# Binder design review: a bacterial MalT-like TPR region domain-containing protein

Target sequence: MAEGIKLLREALAAIESAGILAHQSLALAQLSEAYALADRLTEARGLAERALTSARERRERGYEAWALRALGAIASRSDPPDGGAAEDSYRRAVSLATDLGMRPLVAHCHLGLGRLHQRLGQRRQAHEHLTAATTMCREMDMRLWLERAETEILGAAGEAPPASRQRPRPTRAR

Starting binder sequence: DDDESLKKIFYKLFLEAFKKIYKEPTPEDLFNEYKYSFFPDPDDDDDEDEYKELYKLVKEVLK

The two are predicted to dock like this:
Amino acid sequence: MAEGIKLLREALAAIESAGILAHQSLALAQLSEAYALADRLTEARGLAERALTSARERRERGYEAWALRALGAIASRSDPPDGGAAEDSYRRAVSLATDLGMRPLVAHCHLGLGRLHQRLGQRRQAHEHLTAATTMCREMDMRLWLERAETEILGAAGEAPPASRQRPRPTRAR
Amino acid sequence: DDDESLKKIFYKLFLEAFKKIYKEPTPEDLFNEYKYSFFPDPDDDDDEDEYKELYKLVKEVLK
């Protein structure tokens, strides 16, 4: 984790110093994702917002979709989750990625939406998105992400409420 | 330093960083993650030479 963040920070610094702006949006989006994984959400959000602004100004629609996905992930990881912002960002990313034929990013967004709906207690929607993610990842041989999507599905099944934690179903109204 | 040499240096940095962030990616994980990020123009999706060069670079990073 820390070495990967260091490499991305070095790449971003080199890109900015050399004035090679074509890769700036990519570096910002990837660094944002790394910080989000390290649970450094304030830094991750700042970088994702810079990536989105940069991509829009330069009309880099693929990088715009990656930045929107990153913003969705950050909103989803917030405590409490900003479910409205997360879903909006993920769905905008799906729409743009679909228009561009970027199927790996569509799969990432389904994985993110599945995780979001699990955090919100929306088990039906979580299952639908995680199934879409596993189907797409399997089709594209994206083994790392397939394993994560399957772990989320198995974790949800294994996390079925123990008897002492069974409450009125908070997700049945969703 | 021409633009193509600089692009390959940055592509390698992104691939190495991904490898350090995520546990044990496959060649297909890296290739699919970056295929559209490094070559975002849909009209270039028929350029087999660029995709072959990316896959070769992915294999080098995973050695």

Every structure and every effect on binding described here was predicted by computer, not measured.

## 1. Phe14→Tyr and Ala17→Met

In the binder's first helix, Phe14 lay against target Leu8, Leu26 and Ala27, and Ala17 against target Gly4, Leu7 and Leu8. Computed for Phe14→Tyr with Ala17→Met: much weaker binding than the starting design, which remained the running best.

The variant could not be placed reliably on the target. Burying a hydroxyl among leucines or crowding the space around Ala17 could each have been responsible.

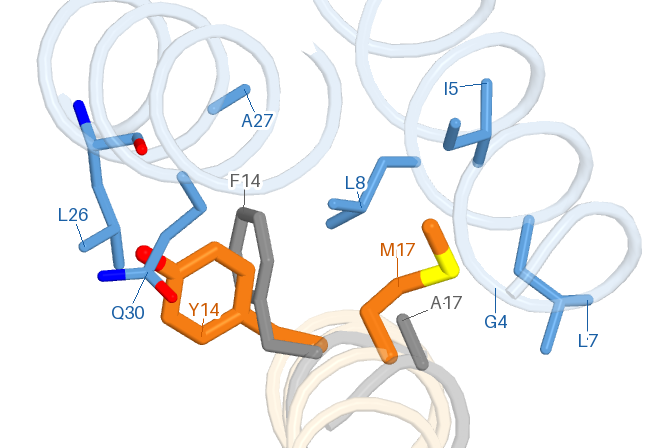
Phe14→Tyr and Ala17→Met, overlaid on the earlier design's pose near target Gly4, Leu8 and Leu26, with old side chains gray, new ones orange and target residues blue. Here and below, any dashes link polar atoms that lie close in one sampled model; the text follows the consensus of the predictions, so the two can differ.

## 2. Phe18→Leu and Ser37→Ala

Phe18 rested on target Leu144 and Trp145. Ser37, in the binder's second helix, touched target Leu26 and hydrogen-bonded to Trp66 and, through the backbone, to Tyr63. Given Phe18→Leu and Ser37→Ala, the variant was expected to surpass the running best in binding, and both edits were carried forward.

Leu18 lay against target Gln30 instead. Ala37 kept the other contacts and traded the hydrogen bond to target Trp66 for nonpolar contact. A methyl group plausibly suited that hydrophobic spot, though neither edit could be credited alone.

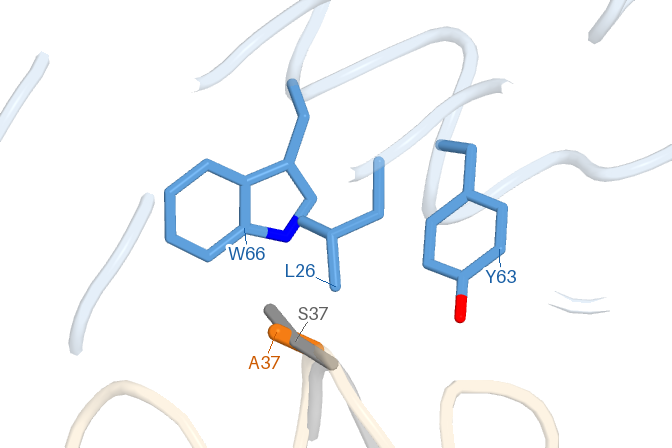
Ser37→Ala with target Leu26, Tyr63 and Trp66.

## 3. Phe14→Ile and Glu16→Ile

Phe14 now sat among target Leu8, Leu26 and Gln30, while Glu16 only grazed target Leu7. Checked in silico, Phe14→Ile with Glu16→Ile looked like a large downgrade in predicted binding and was dropped.

Ile14 reached both leucines but not target Gln30, which also lost contact with binder Leu18. Ile16 stayed peripheral. The shorter, branched side chain probably filled the ring's space poorly, although losing a helix-friendly surface glutamate may also have mattered.

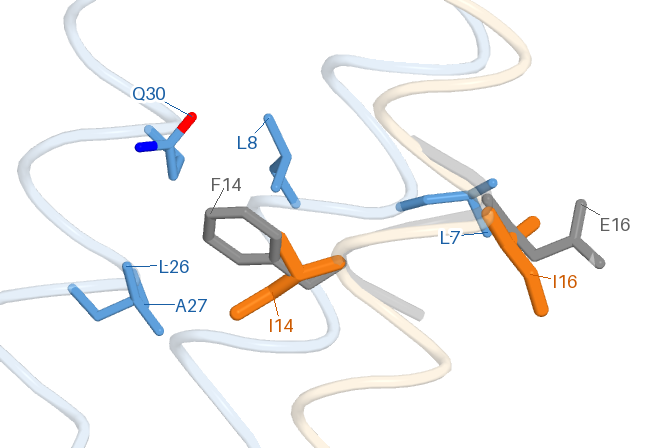
Phe14→Ile and Glu16→Ile with target Leu7, Leu8, Leu26 and Gln30.

## 4. Glu16→Val and Phe38→Ile

Glu16 skimmed target Leu7, and Phe38, in the second helix, leaned on target Leu26. Computed for Glu16→Val with Phe38→Ile: far weaker binding, so neither was kept.

Val16 remained marginal, and Ile38 merely brushed target His23, Leu26 and Tyr63. Losing the ring's firm contact was a likely cost. Both new residues were also β-branched, a shape that helices tend to disfavor.

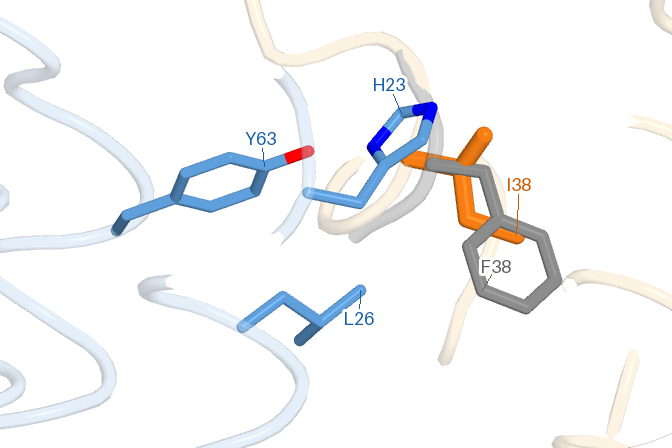
Phe38→Ile with target His23, Leu26 and Tyr63.

## 5. Leu13→Phe and Leu18→Ala

Leu13 touched target Glu10 and Ala11, and Leu18 touched target Gln30. Given Leu13→Phe and Leu18→Ala, the variant was expected to fall short of the running best and was set aside.

Phe13 exchanged target Glu10 for Leu7, while Ala18 made no lasting contact. Binder Phe10 also lost target Ala11 and Ala27. Alanine was probably too short at position 18, and the larger ring at 13 may have disturbed its neighbor.

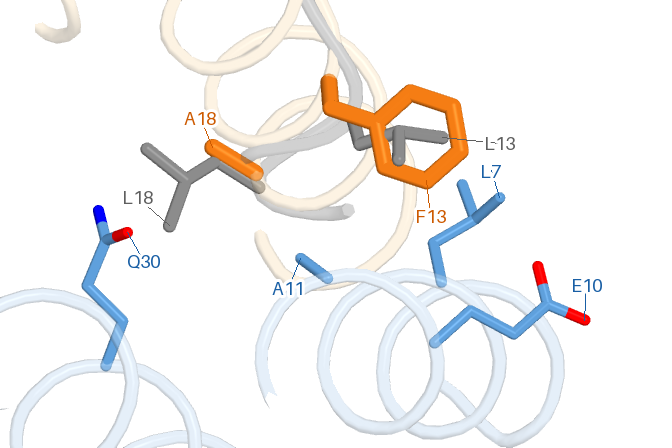
Leu13→Phe and Leu18→Ala with target Leu7, Glu10, Ala11 and Gln30.

## 6. Phe10→Met and Thr26→Val

Phe10 nestled among target Ala11, Ile15, His23 and Ala27. Thr26, in the loop between the binder's helices, met target Arg143. Checked in silico, Phe10→Met with Thr26→Val looked like a severe downgrade in predicted binding and was discarded.

No dependable binding arrangement emerged. Flexible methionine may have been a poor substitute for a flat, rigid ring, while valine removed a hydroxyl that could have stabilized the start of the second helix.

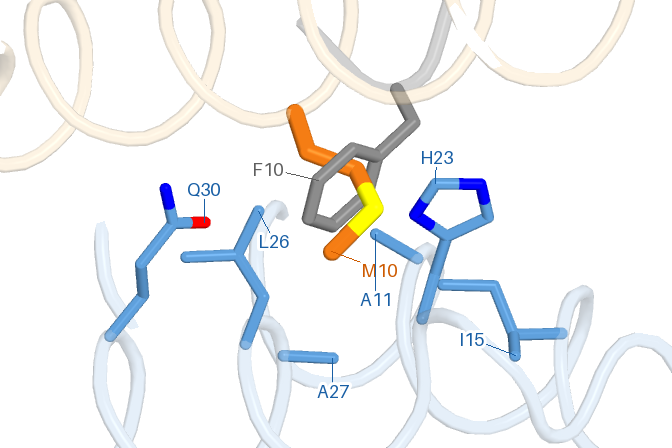
Phe10→Met with target Ala11, Ile15, His23 and Ala27.

## 7. Tyr11→Arg and Ala37→Asp

Tyr11 both lay against and hydrogen-bonded to target His23. Ala37 sat against target Leu26 and Trp66. Computed for Tyr11→Arg with Ala37→Asp: weaker binding, leaving the running best unchanged.

Arg11 kept a hydrogen bond to target His23 but lost the close packing. Asp37 retained alanine's contacts and added a hydrogen bond to target Trp66. That bond may not have repaid the cost of moving a charge from water into hydrophobic surroundings.

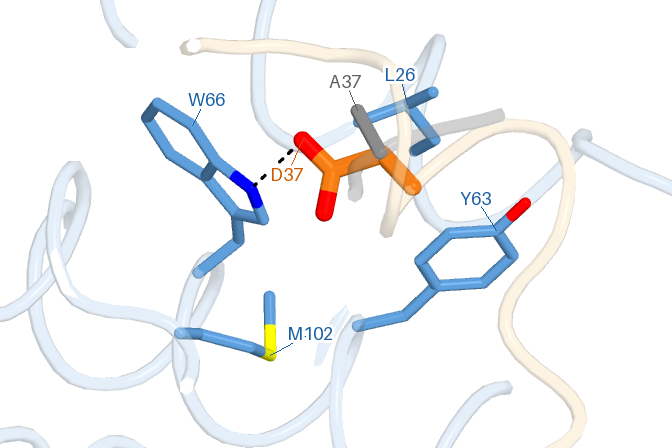
Ala37→Asp with target Leu26, Tyr63, Trp66 and Met102.

## 8. Ala17→Ser and Lys20→Arg

Ala17 faced target Gly4, Leu7 and Leu8, and Lys20 ran alongside target Glu3 and Gly4. Given Ala17→Ser and Lys20→Arg, the variant was expected to roughly equal the running best, which stayed in place.

Ser17 kept alanine's contacts. Arg20 additionally reached target Leu7, while binder Ile21 lost target Leu8. Both edits were conservative: serine was apparently small enough to fit, and arginine preserved a long, positive side chain.

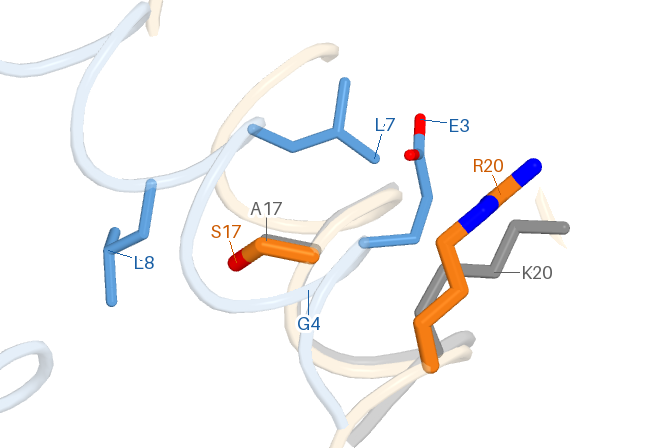
Ala17→Ser and Lys20→Arg with target Glu3, Gly4, Leu7 and Leu8.

## 9. Phe10→Met and Ala37→Tyr

Phe10 occupied the patch around target Ile15 and His23, and Ala37 was tucked against target Leu26 and Trp66. Checked in silico, Phe10→Met with Ala37→Tyr looked like a major downgrade in predicted binding and was not adopted.

As in step 6, the model found no trustworthy placement, strengthening the suspicion against Met10. Tyrosine may also have been too bulky where the binder's backbone came close enough to bond with target Tyr63.

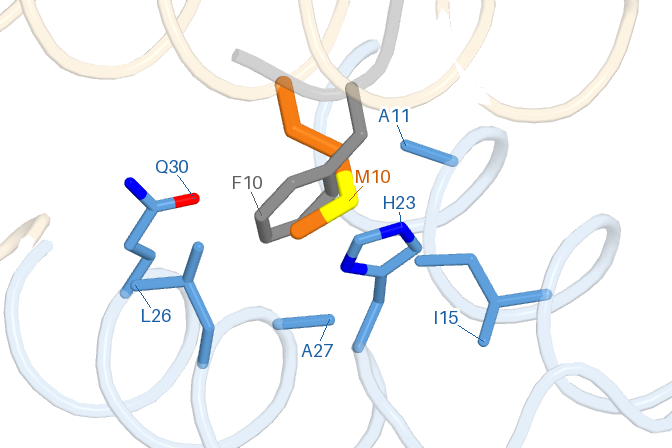
Phe10→Met with target Ala11, Ile15, His23 and Leu26.

## 10. Asp3→Glu and Phe14→Ser

Asp3, near the binder's N-terminus, touched target Ile20, and Phe14 lay among target Leu8, Leu26 and Gln30. Computed for Asp3→Glu with Phe14→Ser: much weaker binding, and the pair was dropped.

Glu3 kept its contact. Ser14 hydrogen-bonded to target Gln30 but left both leucines, and binder Leu18, Lys20 and Ile21 each lost contact with a target neighbor. The likeliest explanation was that a small polar group could not replace the ring's hydrophobic bulk.

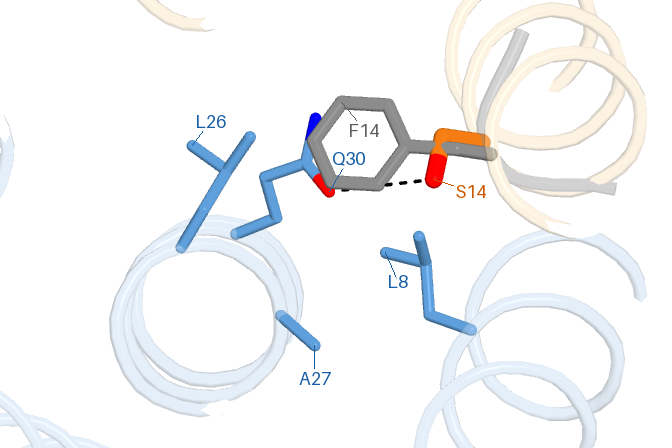
Phe14→Ser with target Leu8, Leu26, Ala27 and Gln30.

## 11. Leu6→Val and Ala17→Gly

Leu6 touched target Ile20, and Ala17 sat against target Gly4, Leu7 and Leu8. Given Leu6→Val and Ala17→Gly, the variant was expected to bind more tightly than the running best, and it took over with both edits.

Although smaller, Val6 reached target Ile15 and Ala18 as well as Ile20. Gly17 made only glancing contact. Trimming these side chains may have let the first helix settle more snugly, but their contributions were not separated.

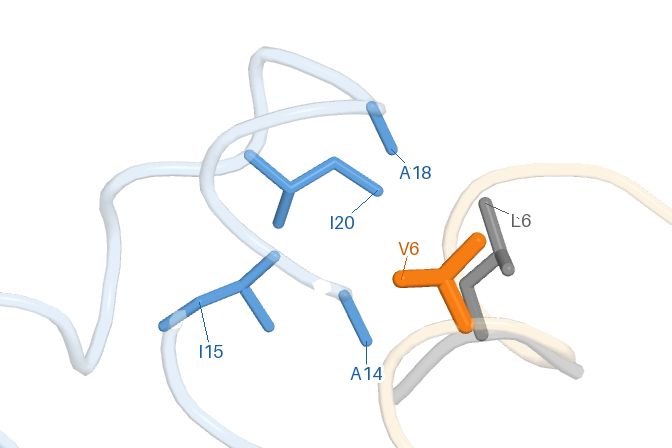
Leu6→Val with target Ala14, Ile15, Ala18 and Ile20.

## 12. Lys20→Arg and Phe38→Tyr

Lys20 lay along target Glu3 and Gly4, and Phe38 now rested on target His23 and Leu26. Checked in silico, Lys20→Arg with Phe38→Tyr looked like a large downgrade in predicted binding and was not kept.

Arg20 formed a salt bridge with target Glu3 and exchanged Gly4 for Leu7. Tyr38 lost target His23, and binder Glu33 lost its salt bridge to target Arg69. Because Arg20 had been tolerated in step 8, the added hydroxyl was the stronger suspect, though the background had since changed.

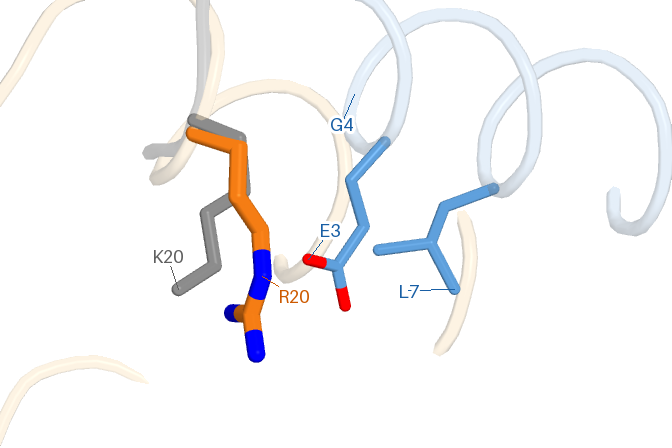
Lys20→Arg with target Glu3, Gly4 and Leu7.

## 13. Tyr11→Phe and Asn32→Lys

Tyr11 was hydrogen-bonded to target His23, and Asn32, in the second helix, to the backbone of target Met140. Computed for Tyr11→Phe with Asn32→Lys: far weaker binding, so the running best stood.

Phe11 still touched target His23 but could not hydrogen-bond to it. Lys32 kept the backbone bond and added a hydrogen bond and salt bridge with target Asp141, yet binder Glu33 again lost its salt bridge to target Arg69. The new charge pair apparently did not offset these losses.

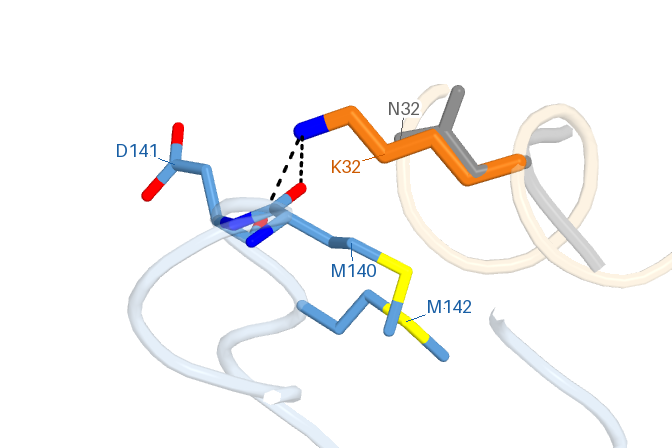
Asn32→Lys with target Met140, Asp141 and Met142.

## 14. Val6→Tyr and Phe38→Leu

Val6 fitted among target Ile15, Ala18 and Ile20, and Phe38 met target His23 and Leu26. Given Val6→Tyr and Phe38→Leu, the variant was expected to trail the running best in binding and was set aside.

Tyr6 lost target Ile15, while Leu38 kept the ring's partners. Tyrosine was perhaps too large to sit as deeply as valine, and leucine may have covered its patch less fully.

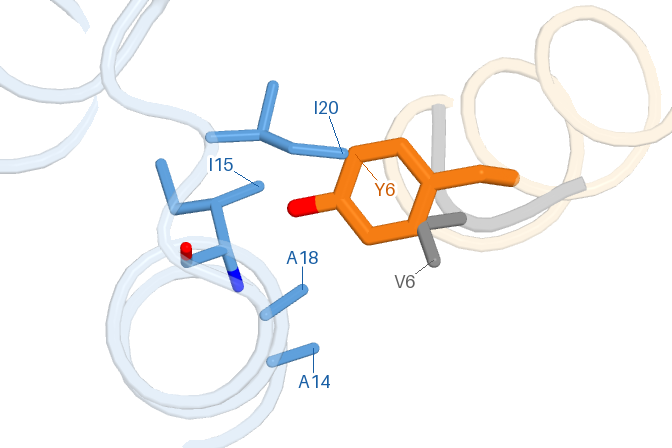
Val6→Tyr with target Ala14, Ile15, Ala18 and Ile20.

## 15. Phe10→Tyr and Leu13→Gly

Phe10 contacted target Ala11, Ile15, His23 and Ala27, and Leu13 covered target Glu10 and Ala11. Checked in silico, Phe10→Tyr with Leu13→Gly looked like a steep downgrade in predicted binding and was discarded.

Tyr10 preserved the ring's contacts, but Gly13 scarcely reached target Leu7 and Ala11. Glycine removed hydrophobic surface and may have loosened the helix. A penalty for burying the tyrosine hydroxyl was also possible.

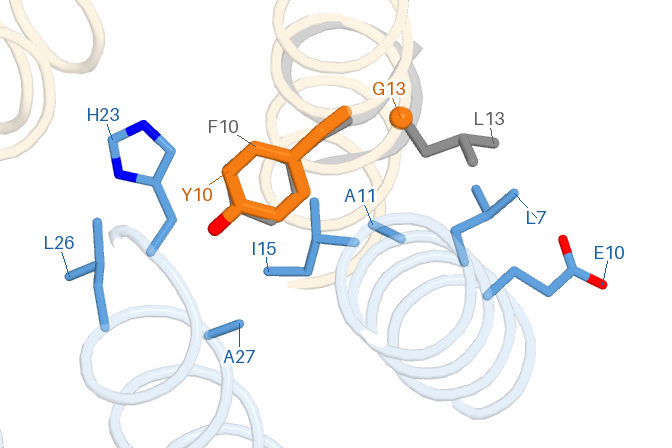
Phe10→Tyr and Leu13→Gly with target Glu10, Ala11, Ile15 and His23.

## 16. Lys23→Val and Asp29→Leu

Lys23, in the binder's loop, only brushed target Leu144. Asp29, in the second helix, touched that leucine and hydrogen-bonded to the backbone of target Arg143 and Leu144. Computed for Lys23→Val with Asp29→Leu: much weaker binding, and neither edit was retained.

Val23 stayed peripheral. Leu29 lay against target Leu144 and Trp145 without the hydrogen bonds, and binder Asn32 lost its bond to target Met140. The carboxylate had probably anchored this region by accepting bonds from backbone NH groups, which leucine cannot do.

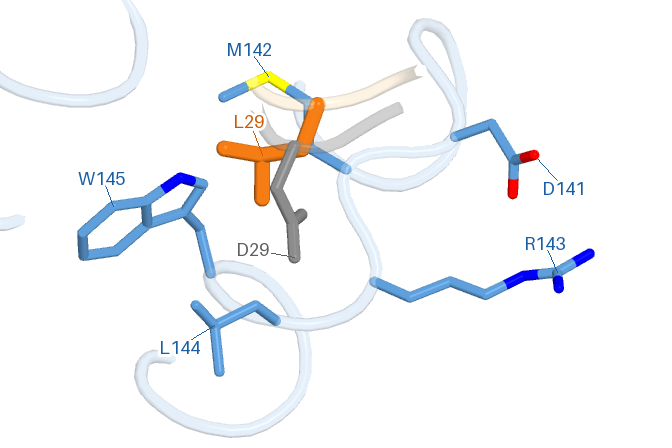
Asp29→Leu with target Arg143, Leu144 and Trp145.

## 17. Val6→Ile and Ala37→Gly

Val6 touched target Ile15, Ala18 and Ile20, and Ala37 touched target Leu26 and Trp66. Given Val6→Ile and Ala37→Gly, the variant was expected to bind less well than the running best, which was retained.

Ile6 kept valine's partners. Gly37 held the backbone bond to target Tyr63 but lost both nonpolar contacts. The missing methyl group was the likelier cause, suggesting that position 37 needed a small side chain rather than none.

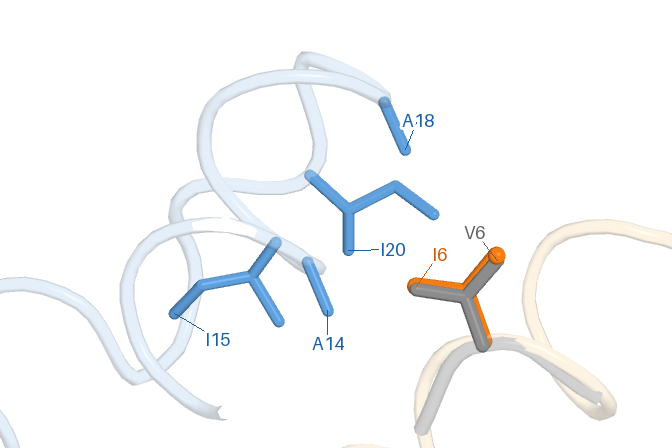
Val6→Ile with target Ala14, Ile15, Ala18 and Ile20.

## 18. Gly17→Tyr and Tyr34→Arg

Gly17 lightly touched target Gly4, Leu7 and Leu8. Tyr34, in the second helix, hydrogen-bonded to target Gln30 and leaned on Trp66. Checked in silico, Gly17→Tyr with Tyr34→Arg looked like a drastic downgrade in predicted binding and was dropped.

The position of the binder became uncertain. As with Met17 in step 1, a large side chain probably lacked room between the helices. Arginine also replaced an interface ring with a charge that may have been hard to accommodate.

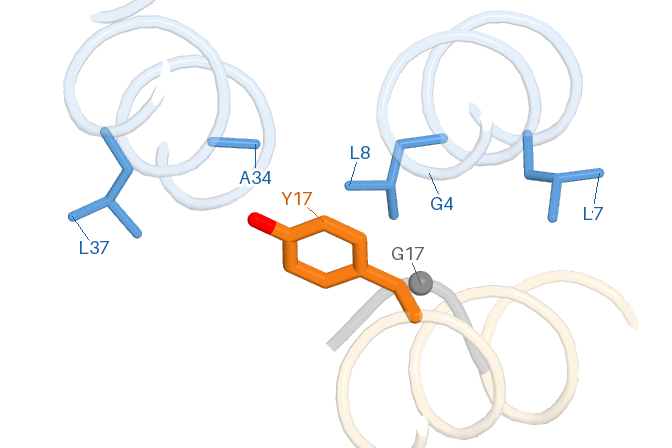
Gly17→Tyr with target Gly4, Leu7, Leu8 and Ala34.

## 19. Asp29→Thr and Tyr34→Phe

Asp29 was hydrogen-bonded to the backbone of target Arg143 and Leu144, and Tyr34 to target Gln30. Computed for Asp29→Thr with Tyr34→Phe: far weaker binding, leaving the running best as it was.

Thr29 only skimmed target Leu144. Phe34 touched target Gln30 and Trp66 without a hydrogen bond, and binder Tyr22 also lost its bond to Gln30. Removing polar anchors at both sites was the probable cause, with their shares unresolved.

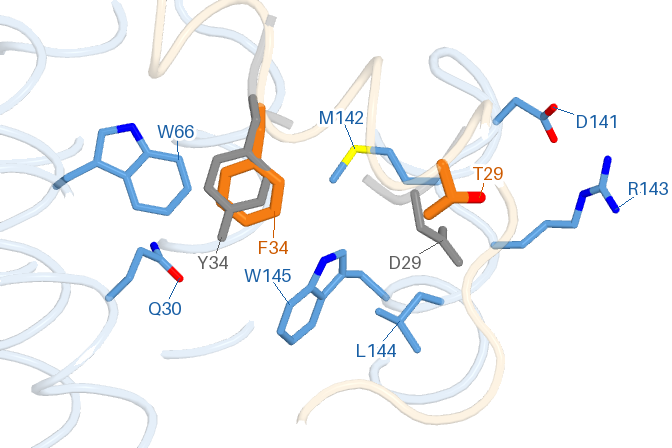
Asp29→Thr and Tyr34→Phe with target Gln30, Trp66, Arg143 and Leu144.

## The overall best design

The best design came from step 11 and carried Leu6→Val, Ala17→Gly, Phe18→Leu and Ser37→Ala. It was predicted to bind far better than the starting design, with a confidently modelled interface.

Final binder sequence: DDDESVKKIFYKLFLEGLKKIYKEPTPEDLFNEYKYAFFPDPDDDDDEDEYKELYKLVKEVLK

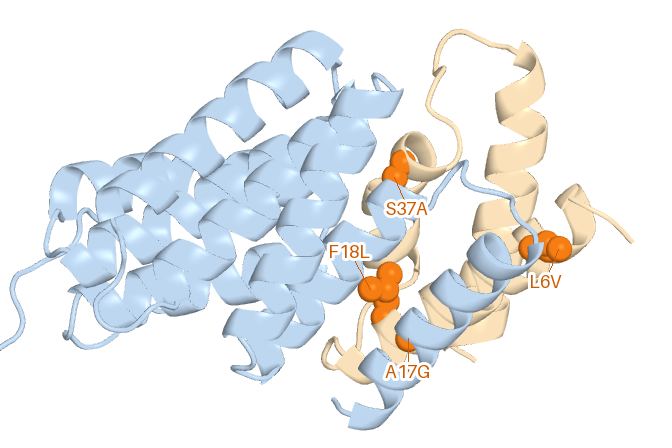
The whole final complex, with the target pale blue, the binder pale orange and side chains that differ from the start as orange spheres.

## What this target wants from a binder

Edits always came in pairs, so preferences at single positions were inferences. The predictions favored phenylalanine at binder positions 10, 14 and 38, covering the surface formed by target Leu8, Ile15, His23, Leu26 and Ala27. Around those rings they favored modest side chains: valine at 6, leucine at 13 and 18, and alanine at 37 against target Trp66. Position 17, facing target Gly4, appeared to need a very small residue, with glycine in the best design and alanine or serine tolerated.

The predictions also favored keeping the polar anchors: binder Asp29 and Asn32 on the backbone of target Met140, Arg143 and Leu144, binder Tyr11 on target His23, and binder Tyr34 on target Gln30. Binder Tyr22 and Glu33 were never edited, but they bonded to target Gln30 and to target Arg69, His108 and Trp145, respectively.

The changes to avoid, by these predictions, were bulk at binder positions 17 and 37, charge at 37, glycine at 13 or 37, and replacement of the phenylalanines or polar anchors. A new salt bridge or hydrogen bond was not enough to raise predicted binding when established contacts were lost with it.